# Sequential mutations in a nanobody directed at ribosomal protein uS8

## Starting design and its placement

The target was small ribosomal subunit protein uS8 from Candidatus Tremblaya phenacola; the sequence used may be one domain of it. The binder was a nanobody of 119 residues. All structures and outcomes described here were computed, and none was measured in the laboratory. Numbering runs sequentially along each chain shown.

Target sequence: MNRDSVSILLTNIRNAQATKKVQVVVPFTEIICSILRTLKREGYINTFFVCSSSKRHLKIVIVLKYMDDKPVISCITQISKPGLRVYTKHTNIKPHLNGLGITILATSKGTITDKLAKKLNVGGEVICHIS

Starting binder sequence: QVQLVESGGGLVQAGGSLRLSCTASGRTSSILFYAWFRQAPGKEREFLATVDAIDDSIYYMDSVKGRFTISRDKGKNTVYLQMDSLKPEDTAVYYCTAIARGRRVEPYWGQGTQVTVSS

A model of the two together, with the target as the first chain:
């Protein structure tokens, strides 16, 4: 059974933040790396890196970000899921929380924020909301 | 297929510097990440630093942060590890790795280069 990598990412972040861990580890996938590059660029995480302790097991280490002893990521909501994919046209993109959060979209121009997708006039798959 | 060739290892006195090079060949456009590891005698392989080949971001482990610098020459498909303020504890075989796209995403390793730091 192939698990949804986005769901794994979001669950692992929530669990790690609940225990105030510095780092969280998830299995490697390219889509997760692209989401994390966007999160890093937007300031929601400190950084991430990919490493392998063996020839076969790639993992992503996410360095979480806290401010005033609280996680910078307050909420992550998965939107598009296996068995219920969600897409939007560029004309229907609305700012998440009136711009106080972001929506991550998978588009023909990459995995980008709602703001950038609107600027580039592209739609795509609505991956998640983050605030 | 990706091939990695390391060079620049050798003997150096404590406090000295070395620059390691790792030149990639083959399907270099498929490379997602480069990394440096080292393995001292009797110890497990230690991750040191990595560069994301897509966005050029760099991460260093605390043990080498401030002393080691990773950089790239994209025209030569070469990754460097500048090692400054070397200590005898830095004595190890240093490995270059790349994570690359193929039939699946998998790591590739160089053969390693010996670095020996004398007191």
């Amino acid at each position: 059974m192939n698990r949804d990598s986005v769901s794994i990412l979001l669950t692992n972040i929530r669990n790690a933040q609940a225990t105030k861990k510095v780092q969280v580890v998830v299995p490697f996938t390219e889509i997760i790396c692209s989401i994390l590059r966007t999160l890093k660029r937007e300031g929601y995480i400190n950084t991430f890196f990919v490493c392998s302790s063996s020839k076969r097991h790639l993992k992503i280490v996410i360095v979480l970000k806290y401010m005033d002893d609280k996680p910078v990521i307050s909420c992550i909501t998965q939107i598009s899921k296996p068995g219920l994919r969600v897409y939007t046209k560029h004309t229907n993109i609305k700012p998440h929380l009136n711009g106080l959060g972001i929506t991550i979209l998978a588009t023909s121009k990459g995995t980008i924020t709602d703001k950038l997708a609107k600027k580039l006039n592209v739609g795509g798959e609505v991956i998640c909301h983050i605030s | 297929q990706v091939q990695l060739v390391e060079s620049g290892g050798g003997l150096v006195q404590a406090g000295g510097s070395l620059r390691l090079s790792c030149t990639a060949s083959g399907r270099t456009s498929s490379i997602l990440f480069y990394a440096w590891f080292r393995q001292a005698p009797g110890k497990e392989r230690e991750f040191l630093a990595t560069v994301d080949a897509i966005d050029d971001s760099i991460y260093y482990m605390d043990s080498v942060k401030g002393r080691f610098t990773i950089s790239r020459d994209k025209g030569k498909n070469t990754v460097y590890l500048q090692m400054d303020s070397l200590k005898p504890e830095d004595t190890a075989v240093y490995y270059c790795t790349a994570i690359a796209r193929g039939r699946r995403v998998e790591p590739y390793w160089g053969q390693g280069t010996q670095v020996t730091v004398s007191s």

The nanobody was modelled against a helix, a neighboring strand and the loop that follows it. On the helix side, binder Leu32 and Arg101 met target Glu30, Arg101 through a salt bridge. Binder Asp52 and Asp55 paired with target Arg37 and Lys40 respectively, Ile54 lay against Arg37, and Ser57 hydrogen-bonded to Lys40. Over the strand, binder Phe33 covered target Cys33, Phe48 and Val50, while Phe47 and Tyr59 reached Phe49. From CDR3, Ile99 and Val105 filled a greasy patch around target Phe28, Val50 and Leu58, and Pro107 touched Lys55 and Leu58.

In each round, mutations were made in the best design so far, called the parent.

## Round 1: D55L and Y59F

Both mutations fell in CDR2. Asp55 lay against target Arg37 and formed a salt bridge with Lys40; Tyr59 rested on target Thr47 and Phe49. The binder with D55L and Y59F was predicted to bind the target far less avidly than the parent, which was retained. Phe59 kept its contacts and added target Val63, but Leu55 only grazed Lys40 and Arg41. Loss of a negative charge facing basic residues probably contributed, although the two mutations were not separated.

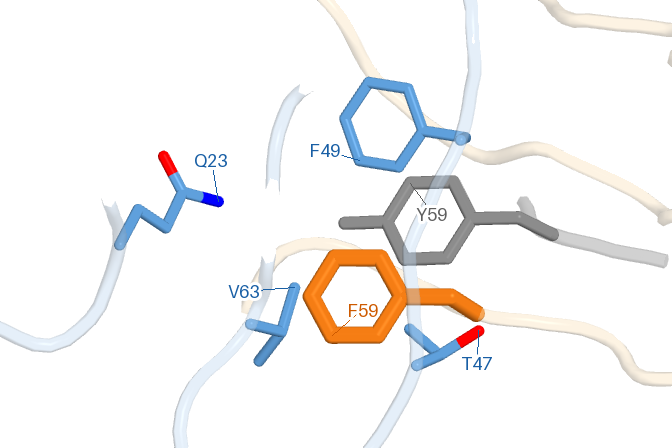
Y59F with target Gln23, Thr47, Phe49 and Val63; the old side chain is gray, the new one orange and the target residues blue. The close-ups each come from a single predicted structure, whose polar contacts are dashed; the text follows the consensus of the predictions, so the two can differ.

## Round 2: L32K and I99W

Leu32, in CDR1, packed against target Glu30, and Ile99, in CDR3, sat on target Val50 and Leu58. In terms of binding the target, L32K and I99W together were predicted to make the binder far inferior to the parent, which stayed in place. The model gave no dependable placement, so new contacts could not be read. Tryptophan may have been too bulky for the space isoleucine occupied, but the pair leaves this open.

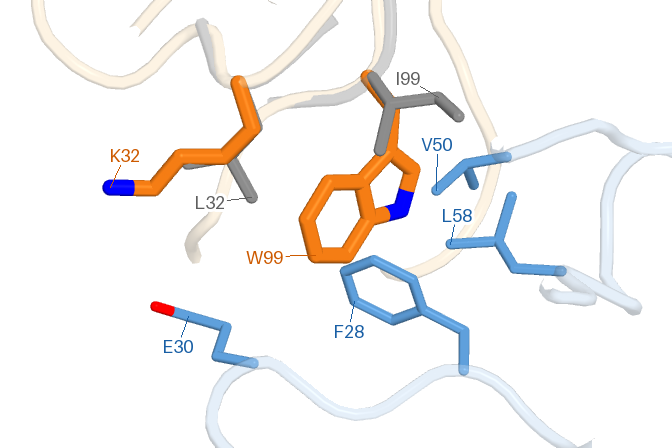
I99W and L32K laid onto the parent's pose, near target Phe28, Glu30, Val50 and Leu58.

## Round 3: A53P

Ala53, in CDR2, had no lasting contact with the target. Binding was evaluated for A53P alone, which was predicted to hurt binding, and the parent was kept. Pro53 made no lasting contact either; the only recorded loss was elsewhere, where binder Pro107 no longer packed against target Lys55. The contacts do not explain the result.

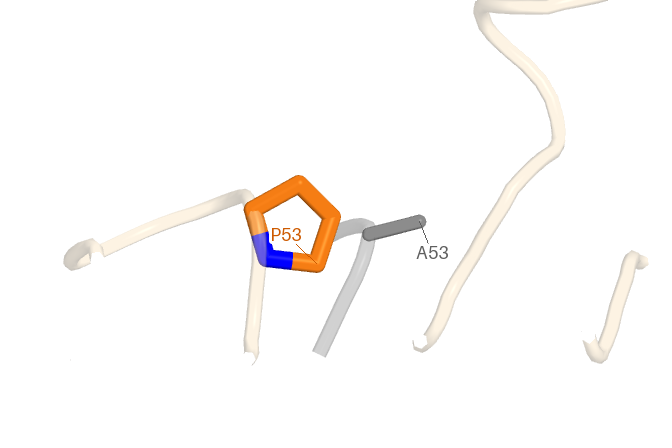
A53P in CDR2, with no target residue close enough to be drawn.

## Round 4: F33W and Y59D

Phe33, in CDR1, covered target Cys33, Phe48 and Val50, while Tyr59 lay on Thr47 and Phe49. Model output for F33W with Y59D indicated greatly impaired binding to the target, and the parent was unchanged. No trustworthy pose emerged. Y59D put a charge where an aromatic ring had met target Phe49, a plausible source of trouble, but the larger Trp33 could equally have been at fault.

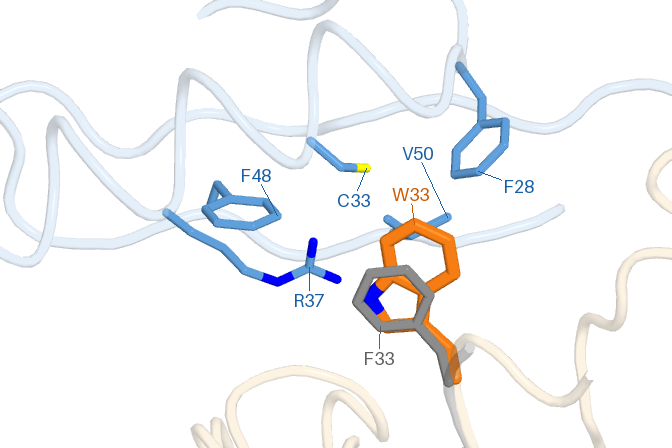
F33W laid onto the parent's pose, near target Phe28, Cys33, Arg37, Phe48 and Val50.

## Round 5: I54E and D55N

These CDR2 neighbors both faced basic residues: Ile54 packed on target Arg37, and Asp55 touched Arg37 while pairing with Lys40. The binder with I54E and D55N was predicted to bind the target less avidly than the parent, which was retained. Glu54 gained a salt bridge with Arg37, whereas Asn55 had only a slight contact there and lost the pairing with Lys40. Binder Leu32 also left target Glu30, and Tyr59 gained Val63. The new charge at 54 apparently did not make up for the one removed at 55.

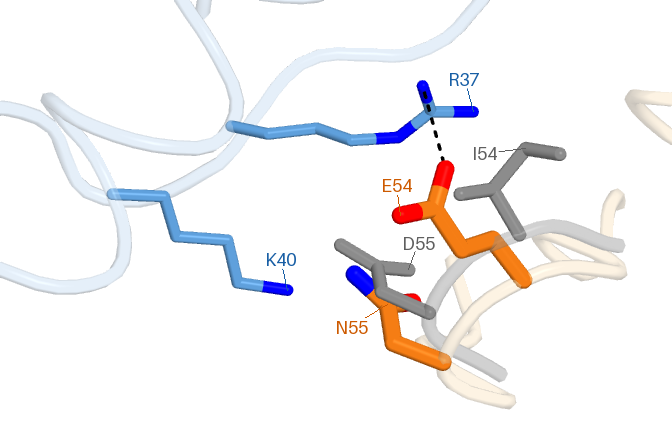
I54E and D55N beside target Arg37 and Lys40.

## Round 6: S57Y

Ser57, in CDR2, hydrogen-bonded to target Lys40. In terms of binding the target, S57Y alone was predicted to make the binder superior to the parent, and it was carried forward. Tyr57 packed against Lys40 and Thr47. Elsewhere, binder Asp52 gained a salt bridge with Lys40 and Tyr59 a hydrogen bond to Gln23, while Leu32 lost Glu30 and Ile99 lost Leu58. The larger side chain may have helped by covering more of the target's surface in this setting.

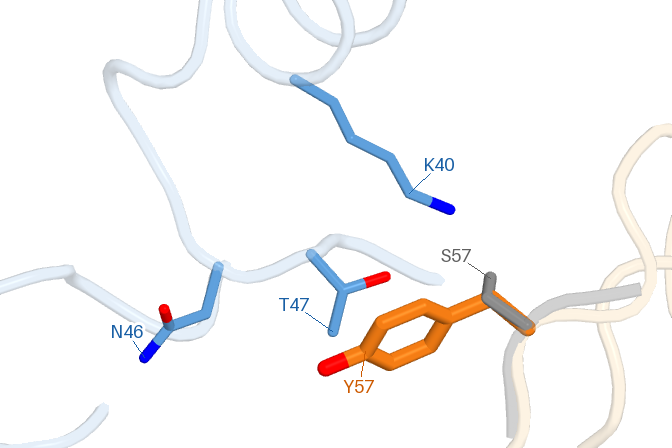
S57Y near target Lys40, Asn46 and Thr47, with the old binder laid onto the new pose.

## Round 7: Y34T and P107N

Tyr34, in CDR1, had no lasting target contact. Pro107, at the end of CDR3, packed on target Ser52, Lys55 and Leu58. Binding was evaluated for Y34T with P107N, which was predicted to help binding; both joined S57Y in the parent. Thr34 still touched nothing consistently. Asn107 packed on Lys55, its side chain hydrogen-bonded to the backbone of Ser52 and Ser54, and its backbone bonded with that of Lys55. A polar side chain plausibly suited this polar loop better, though Y34T was never tested apart.

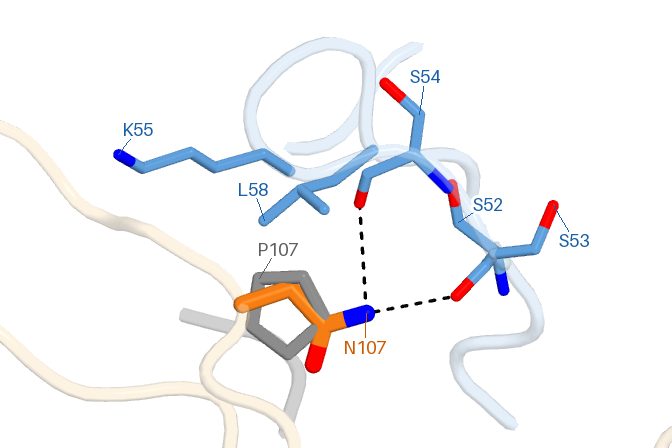
P107N against target Ser52, Ser53, Ser54, Lys55 and Leu58.

## Round 8: I99W and E106G

Ile99 packed on target Val50 and Leu58, and Glu106, also in CDR3, held target Arg56 through a salt bridge. Model output for I99W with E106G indicated severely impaired binding to the target, and the parent stood. The placement was too uncertain to read. E106G removed a charge opposite Arg56 and I99W again added bulk; either or both may have been responsible.

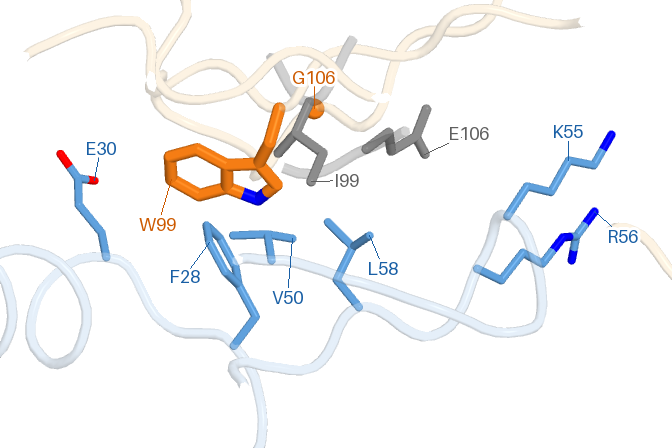
I99W and E106G near target Phe28, Glu30, Val50, Lys55, Arg56 and Leu58.

## Round 9: L32F and N107L

Leu32 lay against target Glu30, and Asn107 held the Ser52 to Lys55 loop by hydrogen bonds. The binder with L32F and N107L was predicted to bind the target far less avidly than the parent, which was kept. The pose shifted: Phe32 moved onto target Arg37, Leu107 onto Val50, Cys51 and Leu58, and binder Phe33 lost Cys33 and Val50. Leucine could not replace asparagine's side-chain hydrogen bonds, which may be part of the reason.

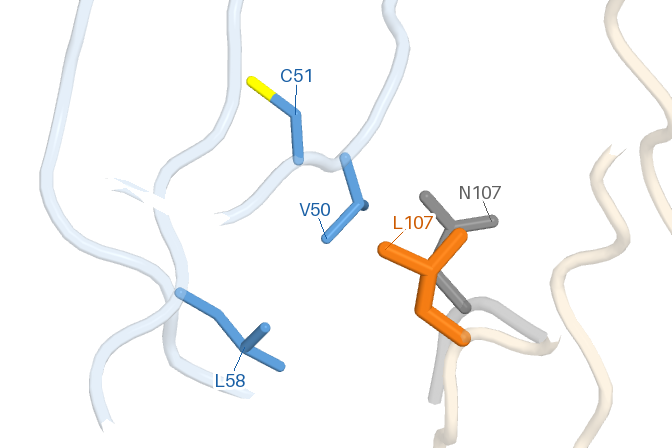
N107L near target Val50, Cys51 and Leu58, with the old binder laid onto the new pose.

## Round 10: Y57A and E106D

Tyr57 packed on target Lys40 and Thr47 and hydrogen-bonded to Thr47; Glu106 paired with Arg56. In terms of binding the target, Y57A with E106D was predicted to leave the binder on par with the parent, so neither mutation was adopted. Ala57 had only a faint contact with Lys40, while Asp106 kept the salt bridge. Retention of the negative charge at 106 fits the result, and the tyrosine at 57 seemed dispensable here.

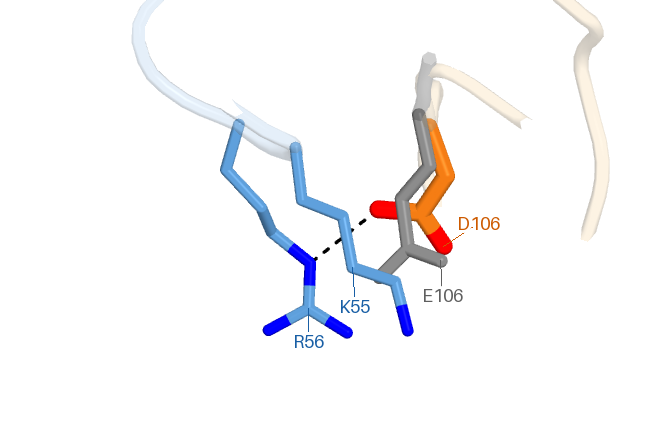
E106D beside target Lys55 and Arg56.

## Round 11: R101Q and N107S

Arg101, in CDR3, formed a salt bridge with target Glu30, and Asn107 hydrogen-bonded along the target loop. Binding was evaluated for R101Q with N107S, which was predicted neither to help nor to hurt binding; the parent was retained. Gln101 and Ser107 made only marginal contacts. Binder Asp52 gained a salt bridge with Lys40, and Phe33 and Thr50 reached Phe49, which may have offset the losses.

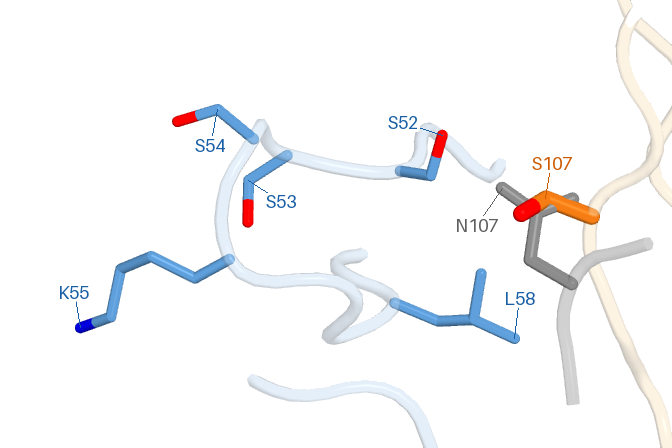
N107S near target Ser52, Ser53, Ser54, Lys55 and Leu58.

## Round 12: Y59E and I99D

Tyr59 rested on target Thr47 and Phe49, and Ile99 on Val50 and Leu58. Model output for Y59E with I99D indicated heavily impaired binding to the target, and the parent remained. No reliable pose was obtained. Both mutations set a negative charge against largely nonpolar surface, a likely but unseparated cause.

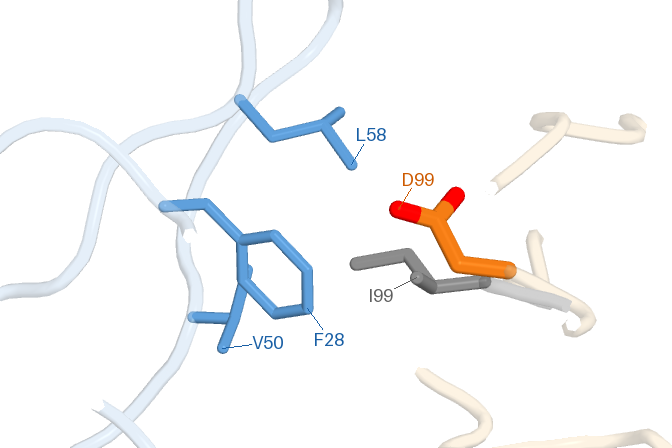
I99D laid onto the parent's pose, near target Phe28, Val50 and Leu58.

## Round 13: A53F and Y57S

Ala53 had no lasting target contact, while Tyr57 packed on Lys40 and Thr47 and hydrogen-bonded to Thr47. The binder with A53F and Y57S was predicted to bind the target more avidly than the parent, and both mutations were carried forward, returning position 57 to its original serine. Phe53 still made no lasting contact, and Ser57 again hydrogen-bonded to Lys40. These contacts do not account for the gain.

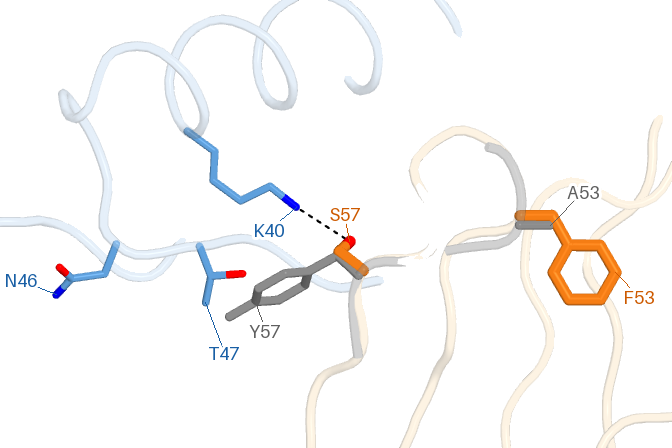
Y57S and A53F near target Lys40, Asn46 and Thr47.

## Round 14: L32F and R101N

Leu32 and Arg101 both met target Glu30, the arginine through a salt bridge. In terms of binding the target, L32F with R101N was predicted to make the binder inferior to the parent, which was kept. Phe32 packed on Phe28 and Glu30, and Asn101 hydrogen-bonded to Glu30, but binder Val105 lost its contact there. Exchanging a charge pair for a neutral hydrogen bond may have weakened the site.

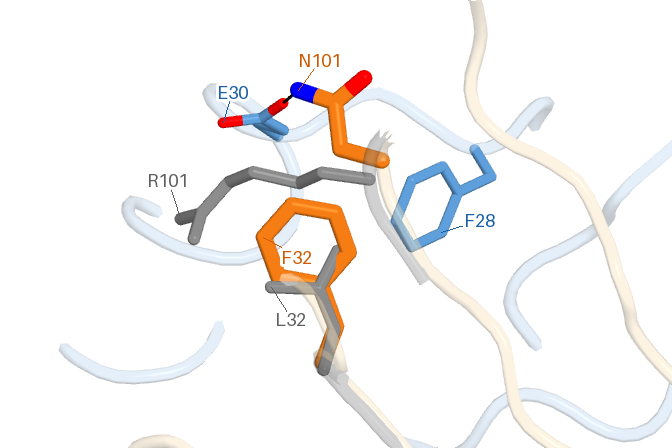
L32F and R101N near target Phe28 and Glu30.

## Round 15: I99D and V105S

Ile99 packed on target Val50 and Leu58, and Val105 on Phe28 and Glu30. Binding was evaluated for I99D with V105S, which was predicted to hurt binding severely, leaving the parent unchanged. The model offered no confident placement. Both mutations made a greasy contact area more polar, which probably mattered, though their shares are unknown.

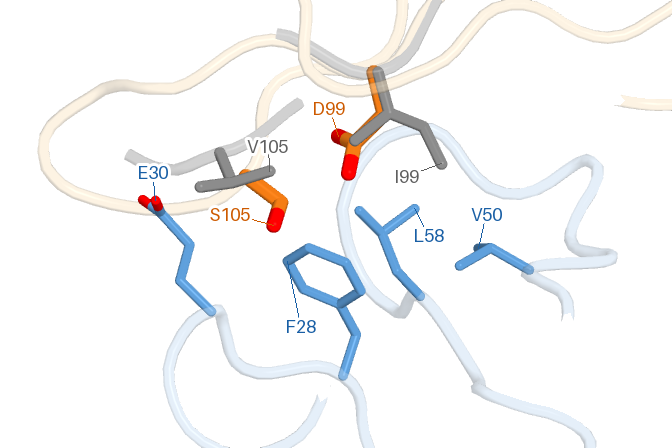
V105S and I99D laid onto the parent's pose, near target Phe28, Glu30, Val50 and Leu58.

## Final design

The best design was the parent from round 13, which differed from the starting binder by Y34T, A53F and P107N. It was predicted to bind far better than the start, with a confidently modelled interface.

Final binder sequence: QVQLVESGGGLVQAGGSLRLSCTASGRTSSILFTAWFRQAPGKEREFLATVDFIDDSIYYMDSVKGRFTISRDKGKNTVYLQMDSLKPEDTAVYYCTAIARGRRVENYWGQGTQVTVSS

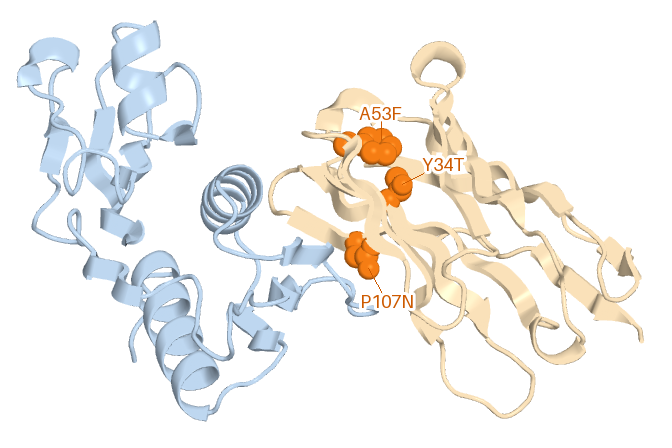
The whole final complex, with the target pale blue, the binder pale orange and the side chains that differ from the start (Y34T, A53F, P107N) as orange spheres.

## What this target wants from a binder

The predictions favor a greasy center flanked by matched charges. Ile99 is the most consistent position: tryptophan and aspartate each failed badly in two pairings, which argues for a medium-sized nonpolar side chain against target Val50 and Leu58. Val105 appears to serve the same patch. Aromatic residues at 33 and 59 suit target Phe48 and Phe49, and acidic residues at 59 are best avoided, although every test there was paired.

Around this center, an acid at 55 is favored opposite target Arg37 and Lys40, and an acid at 106 opposite Arg56, where aspartate served as well as glutamate. Leucine at 32 looks preferable to lysine or phenylalanine, again from paired tests only. Arginine at 101 suits target Glu30, but glutamine was tolerated in one pairing.

At 107, a polar residue is favored beside the target's serine-rich loop; asparagine came with a gain, serine held level and leucine accompanied a large loss. Position 57 is permissive. At 53, proline alone is disfavored, while phenylalanine came with an improvement that its contacts leave unexplained.